User: The target is ribonuclease H from Methylophaga aminisulfidivorans.

Target sequence: MKLRTHRHMTKEIIIHTDGACSGNGTDNAQGGWAAILTNDTKQLCISGGVPDTTNQRMELQAAIEGLKAVKNIDTPITLFTDSMYLINGCSKWLEKWKANDWKLSKGKPVKNVDLWQELDTIQSKLTVTYVWVKGHNGDPMNERADRLATKAIGQPNKRQVHTK

Starting minibinder: MIIIVRFDNPEEMIKYMKEFAKAFGKKDLNISESNLKKEAREIRKMAKKKGLKAVLPYKLGGNYYFIIVRPKKR

Predicted complex (target, then binder):
């Protein structure tokens, strides 16, 4: 009696992401990123530290790592973020940047172009809905991602998996 | 690709709609709750010319939503 169980086990993956950076705007800024992937049966928490970085880079890194952890590319993904930087890139800037060979007006390179190109490559293979919510809104999962990202500051620059 | 921006008040959504429209060449829009539907249709027409399929504001459950749909190219 195990036929058809796959049809109802997972309808979508919800990803909560956050980035944090201690000393943002300074030479010694230390960052952290986190992503929490949830379906109807399982949860995967991942995080990592990044030296010499910025808030904006950590917001992008969190989204990239969350999306990279999705194994079934056909599964619909809803990704929550409080990063208007990520939202503006996905909604407005990416298509303009791609049409202009990743250059701003007057030929300057797009800021954080390395991460934007990586994000675009990954998301193009997936079915992603991005949801912006105001930060610190009392949502337990948004706050949990924030705590994981903050705790990742100073940790090794590699993906860490947290068991539950 | 779908992008949803969720606000807890109409003033923030209207501010975002104005900033969104500026990115596509529409400036100085006079958006209020009373003309929201009309202004949304104009923003949608402009966004369609730039490859966005739908731009939809609405209210649900005490929250205000601005929805952007960008179809996959190819």
């Amino acid at each position: 009696m195990k036929l058809r169980t796959h049809r109802h086990m997972t309808k979508e993956i919800i990803i909560h992401t956050d980035g944090a950076c201690s000393g943002n705007g300074t030479d010694n800024a230390q960052g952290g990123w986190a992503a929490i992937l949830t379906n109807d049966t399982k949860q995967l928490c991942i995080s990592g530290g990044v030296p010499d970085t910025t808030n904006q880079r950590m917001e992008l890194q969190a989204a990239i790592e969350g999306l990279k952890a999705v194994k079934n590319i056909d599964t619909p993904i809803t990704l929550f973020t409080d990063s208007m930087y990520l939202i503006n890139g996905c909604s407005k800037w990416l298509e303009k940047w791609k049409a202009n060979d990743w250059k701003l007006s007057k030929g300057k390179p797009v800021k954080n172009v390395d991460l934007w190109q990586e994000l675009d490559t990954i998301q193009s293979k997936l079915t992603v809905t991005y949801v912006w919510v105001k930060g610190h809104n009392g949502d337990p999962m948004n706050e949990r991602a924030d705590r994981l990202a903050t705790k990742a500051i100073g940790q090794p620059n590699k993906r860490q998996v947290h068991t539950k | 690709m779908i992008i949803i921006v969720r606000f807890d008040n109409p003033e923030e959504m209207i501010k975002y709609m104005k900033e969104f429209a500026k990115a596509f060449g529409k400036k100085d829009l006079n958006i209020s709750e009373s003309n929201l539907k009309k202004e949304a249709r104009e923003i949608r027409k402009m966004a369609k010319k730039k490859g966005l399929k739908a731009v939809l504001p609405y209210k649900l459950g005490g929250n205000y939503y601005f929805i952007i749909v960008r179809p996959k190219k190819r």

Every structure and binding outcome here comes from prediction, and none from measurement.

The first step combines M1K and E12N. Binder M1 packs against target C90 and Y130, and binder E12 forms a salt bridge with target K134. Does predicted affinity stay intact?

Reply: No, it drops sharply, and the starting design remains the reference. The variant has no reliable pose. Charging a hydrophobic contact or removing the salt bridge could each be responsible.

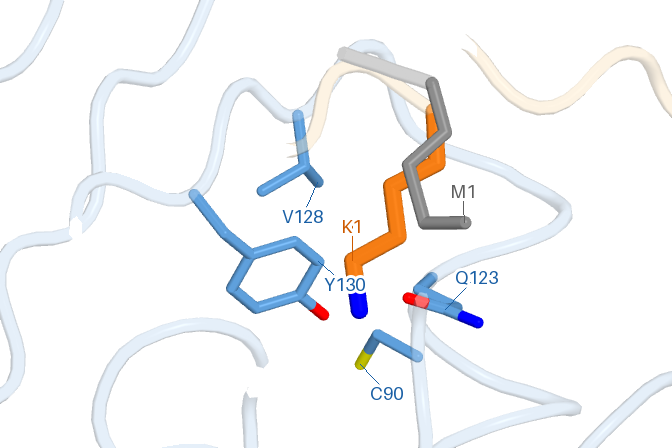
M1K, overlaid on the earlier pose, near target C90, Q123, V128 and Y130, with the old side chain gray, the new one orange and target residues blue. In every panel, a dashed line is a polar contact in that particular model; the discussion ignores those that don't recur across predictions.

User: Next come I2Q, V5I and I68K. Binder I2 makes backbone hydrogen bonds with target V128 and Y130 and touches T129. Binder V5 rests on target W132, and binder I68 grazes target S91. Is the set expected to enhance or reduce affinity?

Reply: It is expected to reduce it greatly and is discarded. No dependable complex emerges, and the three effects cannot be separated.

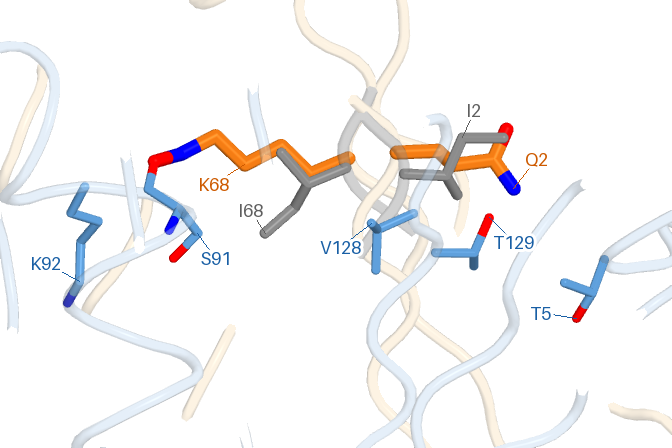
I2Q and I68K with target T5, S91, K92, V128 and T129.

User: Does a variant with F7R, F20I and L52E outperform the reference? Binder F7, F20 and L52 contact target W132, K92 and S91 respectively, the last only faintly.

Reply: No, it is predicted to bind far worse, with no clear pose. Losing aromatic packing may contribute, though no single mutation can be blamed.

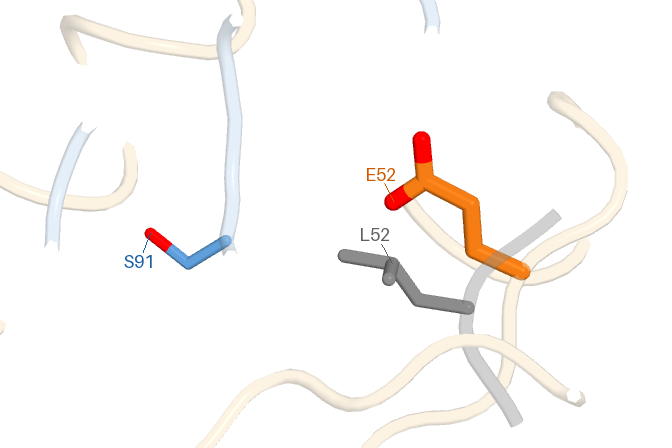
L52E, overlaid on the earlier pose, beside target S91.

User: Binder E19, in the first helix, just brushes target K92. Does E19K alone preserve predicted affinity?

Reply: No, it falls steeply, and the binder's placement becomes uncertain. Reversing the charge near a target lysine might be unfavorable, but so faint a contact hardly explains it.

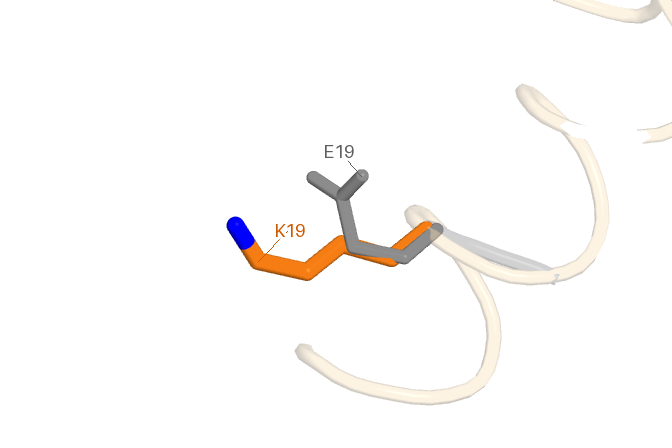
E19K, overlaid on the earlier pose, with no target residue close enough to draw.

User: Is I2E expected to help or hurt? Binder I2 pairs its backbone with target V128 and Y130 and lies against T129.

Reply: It is expected to hurt badly, leaving no trustworthy pose. Glutamate may suit this spot on the strand poorly, although its backbone could make the same bonds.

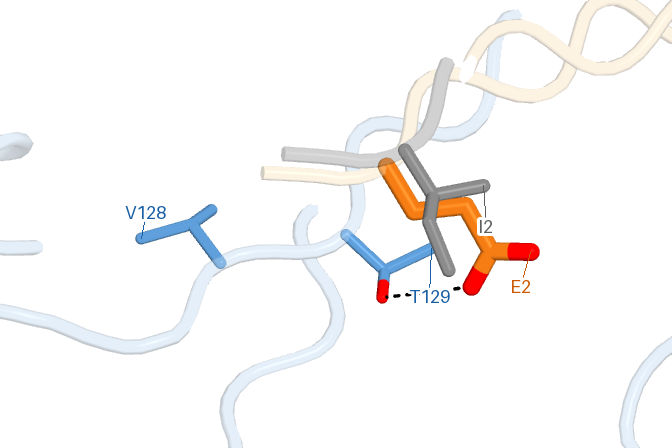
I2E with target V128 and T129.

User: F7T and E12N replace the binder's ring on target W132 and its salt bridge to target K134. Does this variant beat the reference?

Reply: No, its predicted binding is much poorer, and its position is unresolved. Threonine offers less packing surface and asparagine has no charge, so either could weaken this end of the interface.

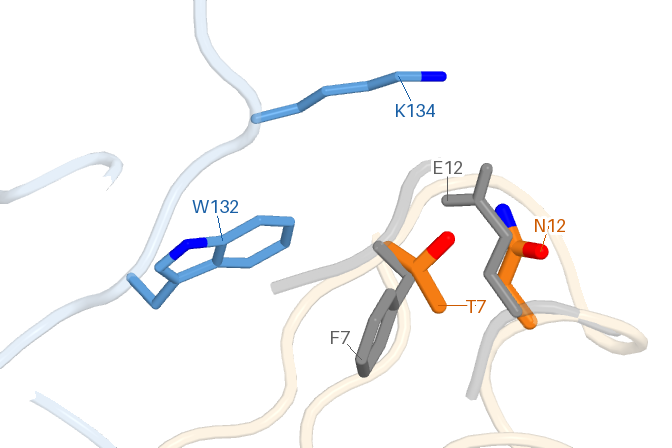
F7T and E12N, overlaid on the earlier pose, with target W132 and K134.

User: Binder E19 skims target K92, while binder R70 hydrogen-bonds to the backbone of target S91 and leans on E95. Does predicted affinity survive E19M with R70Q?

Reply: No, it drops heavily, with no convincing complex. Both mutations remove a charge, but which matters is unclear.

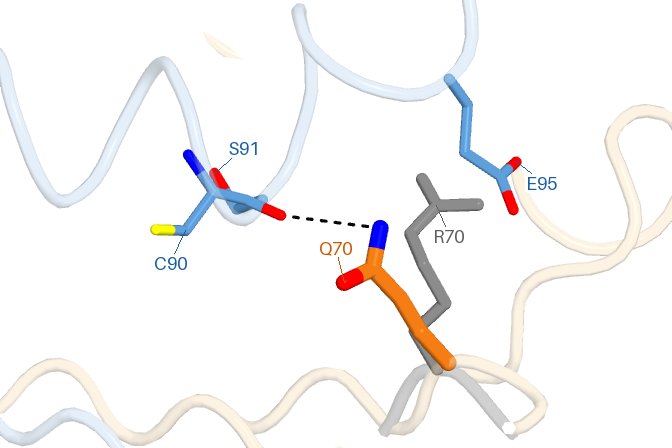
R70Q with target C90, S91 and E95.

User: What is expected of M1V, F7A and E19K together? Binder M1 contacts target C90 and Y130, binder F7 meets target W132, and binder E19 lightly touches target K92.

Reply: A large reduction in affinity, without a reliable pose. E19K already does that alone, so this says little about the two shortened side chains.

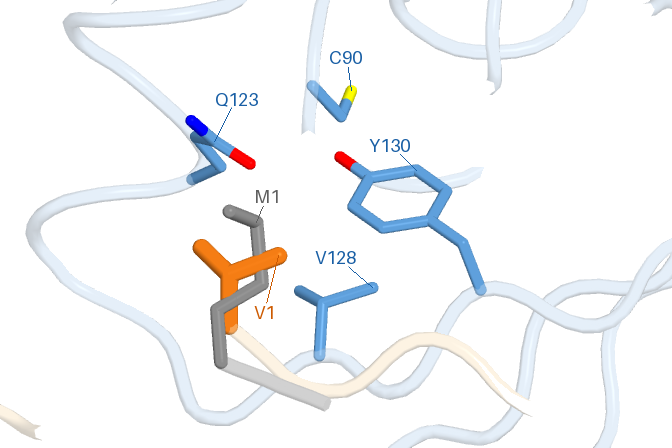
M1V with target C90, Q123, V128 and Y130.

User: Does M1V paired with Y16I outperform the reference? Binder M1 sits against target C90 and Y130, and binder Y16 against target M84.

Reply: No, it is predicted to fall far short, with no settled placement. Both replacements are hydrophobic but shorter and branched near the backbone, so reach or shape may matter.

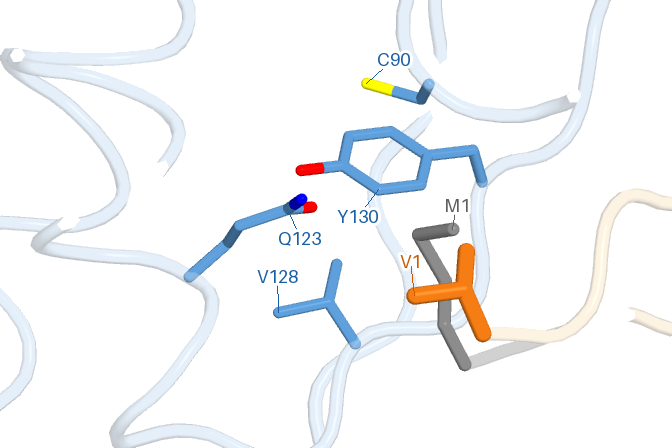
M1V among target C90, Q123, V128 and Y130.

User: Does I2L leave predicted affinity intact? Binder I2 touches target T129 and bonds through its backbone to V128 and Y130.

Reply: No, it drops greatly, and the starting design is still the reference. No dependable pose is found. The contacts don't explain why so conservative a mutation costs so much.

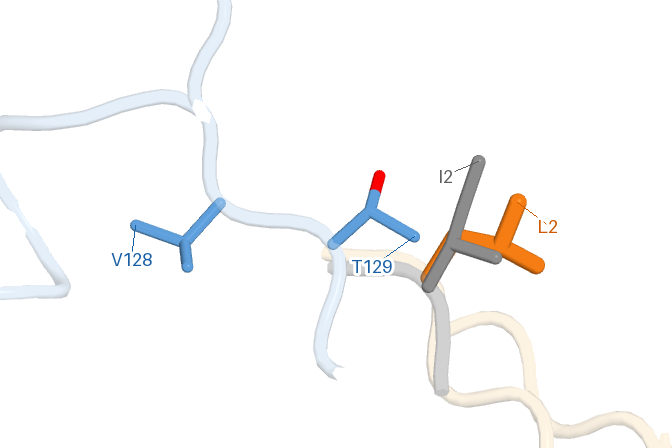
I2L with target V128 and T129.

User: Binder V5, in the first strand, packs against target W132. Is V5L expected to enhance or reduce affinity?

Reply: It is expected to enhance it, and this variant becomes the reference. L5 keeps W132 and also reaches target M84 and I87, so the longer side chain probably fills a hydrophobic patch between the target's strand and helix. The gain comes despite binder I2 losing its bond to target V128 and binder F20 loosening from target K92.

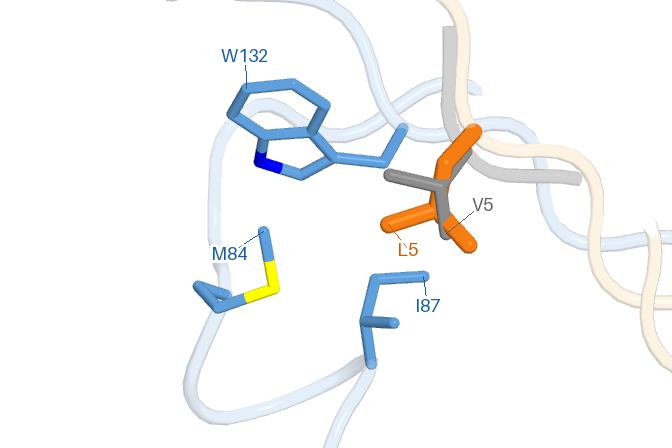
V5L with target M84, I87 and W132.

User: Do E19R, F20W and K72R improve on this reference? Binder E19 and F20 only graze target K92, and binder K72 hydrogen-bonds to the backbone of target L126.

Reply: No, predicted binding is far weaker, so they are dropped. R19 and W20 touch the target only lightly, and R72 keeps the L126 bond. Binder R70 gains a bond to the backbone of target C90 but stops packing on E95. These small shifts don't account for the loss.

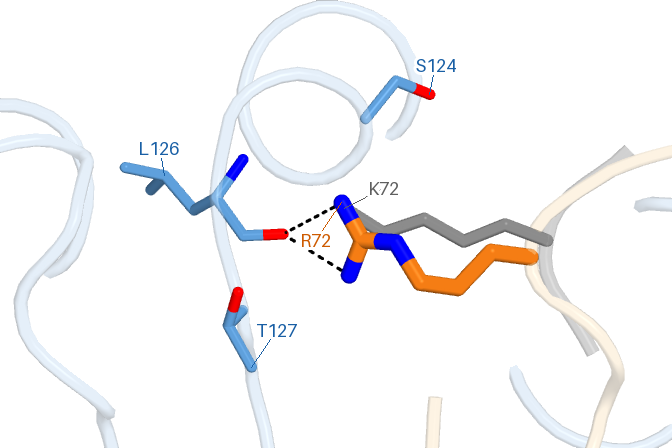
K72R with target S124, L126 and T127.

User: Now take I2K, R6Q and R70F. Binder I2 and R6 make backbone bonds to target Y130 and W132, and touch T129 and V133, respectively. Binder R70 bonds to the backbone of target S91 and forms a salt bridge with E95. Does predicted affinity hold?

Reply: It actually rises, and all three carry forward into the new reference. K2 keeps the isoleucine's contacts and restores the V128 backbone bond. Q6 keeps the W132 bond but loses V133, and F70 trades the arginine's polar contacts for packing against S91. Better strand pairing or the new ring may help, but neither is tested alone.

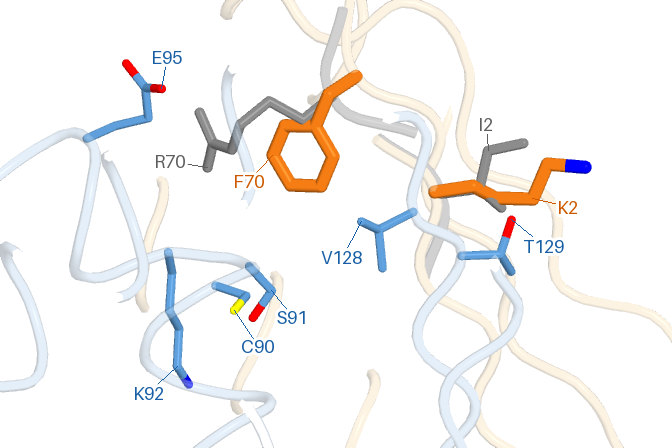
I2K and R70F with target C90, S91, K92, E95, V128 and T129.

User: Binder F24, in the first helix, and A54, in the second strand, have no steady target contact. Are F24Y and A54D expected to enhance or reduce affinity?

Reply: They are expected to enhance it, and both join the reference. Y24 hydrogen-bonds to the backbone of target S91 and packs against K92, while D54 makes no lasting contact. The added hydroxyl is a plausible cause, though D54 could act indirectly.

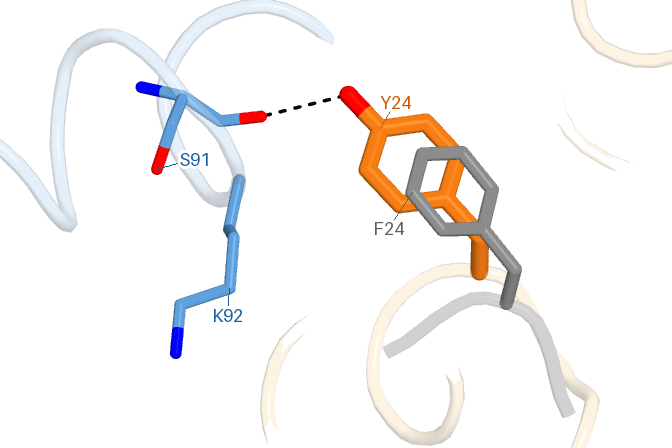
F24Y with target S91 and K92.

User: Binder D8, in a loop, forms a salt bridge with target K134. Does D8E outperform the reference?

Reply: No, they are predicted to bind alike, so D8 stays. The longer E8 only brushes K134, suggesting that this particular bridge is dispensable.

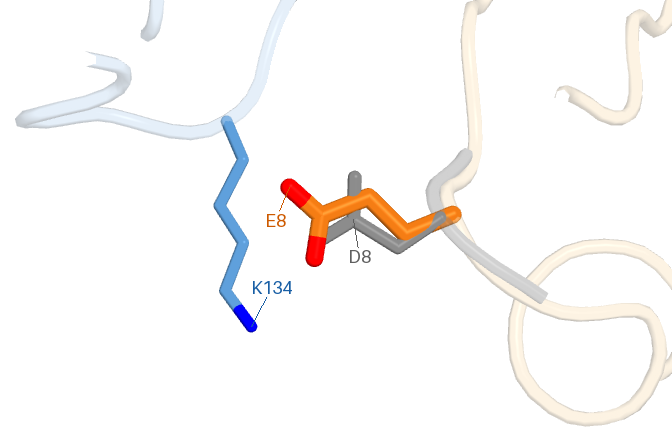
D8E with target K134.

User: Binder N30 is a loop residue without steady target contact. Does N30D leave predicted affinity intact?

Reply: Yes, it is about the same, and the reference is unchanged. D30 also stays clear of the target, which probably explains the tolerance. Binder Y24 loses its packing on target K92 at no evident cost.

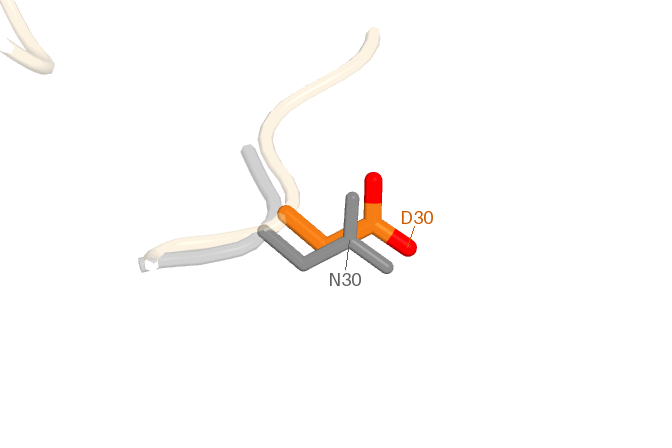
N30D, with no target residue close enough to draw.

User: Binder K73, in the tail, grazes target S124. Is K73E expected to enhance or reduce affinity?

Reply: Neither, so it is not kept. E73 forms a salt bridge with target K98, but an exposed charge pair on a probably flexible tail may add little.

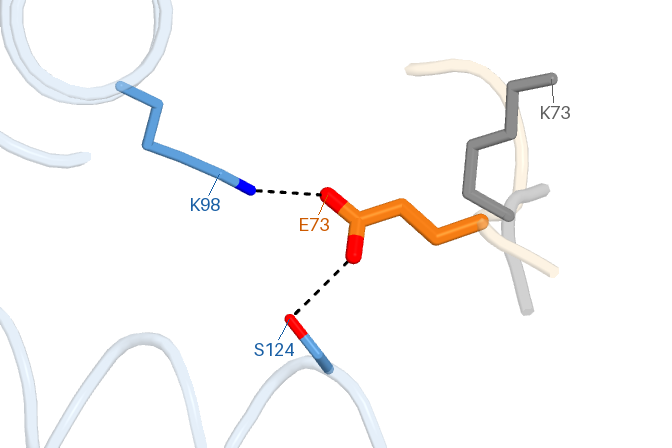
K73E with target K98 and S124.

User: Which design is best overall, and what does this target want from a binder?

Reply: The best carries I2K, V5L, R6Q, F24Y, A54D and R70F. It has a confidently modelled interface and is predicted to bind far better than the start.

Final sequence: MKIILQFDNPEEMIKYMKEFAKAYGKKDLNISESNLKKEAREIRKMAKKKGLKDVLPYKLGGNYYFIIVFPKKR

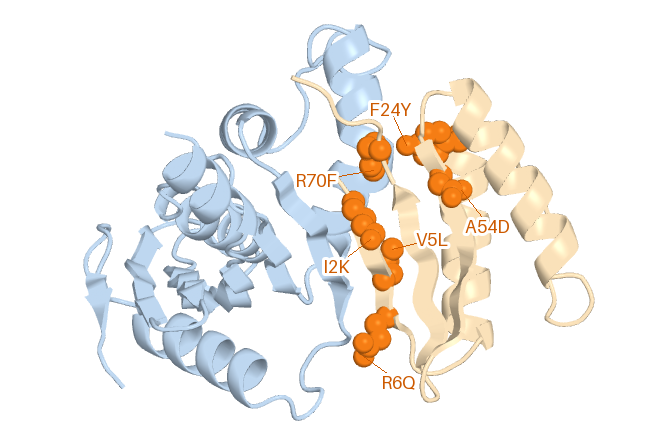
The final complex, with the target pale blue, the binder pale orange and side chains that differ from the start as orange spheres.

The predictions favor a binder strand whose positions 2, 4 and 6 pair through the backbone with target V128, Y130 and W132. Hydrophobic side chains accompany it: binder M1 and I3 on target C90 and Y130, binder I4 on target T129 and V131, and binder F7 on target W132. The clearest single gain is leucine at binder position 5, spanning target M84, I87 and W132.

Along the target's helix, the favored design uses aromatic side chains. Binder Y16 packs on target M84 and bonds to S91, binder Y24 bonds to the target's S91 backbone, and binder F70 packs against S91. Acidic binder D8 and E12 meet target K134, though the bridge from D8 seems optional, as does one from the tail to target K98.

The predictions argue against lysine at binder position 19 and glutamate or leucine at position 2, each very costly alone in the starting design, whereas lysine at 2 is accommodated in a later combination. Replacing binder M1, F7, E12 or Y16 also looks risky, but that evidence comes only from combined mutations.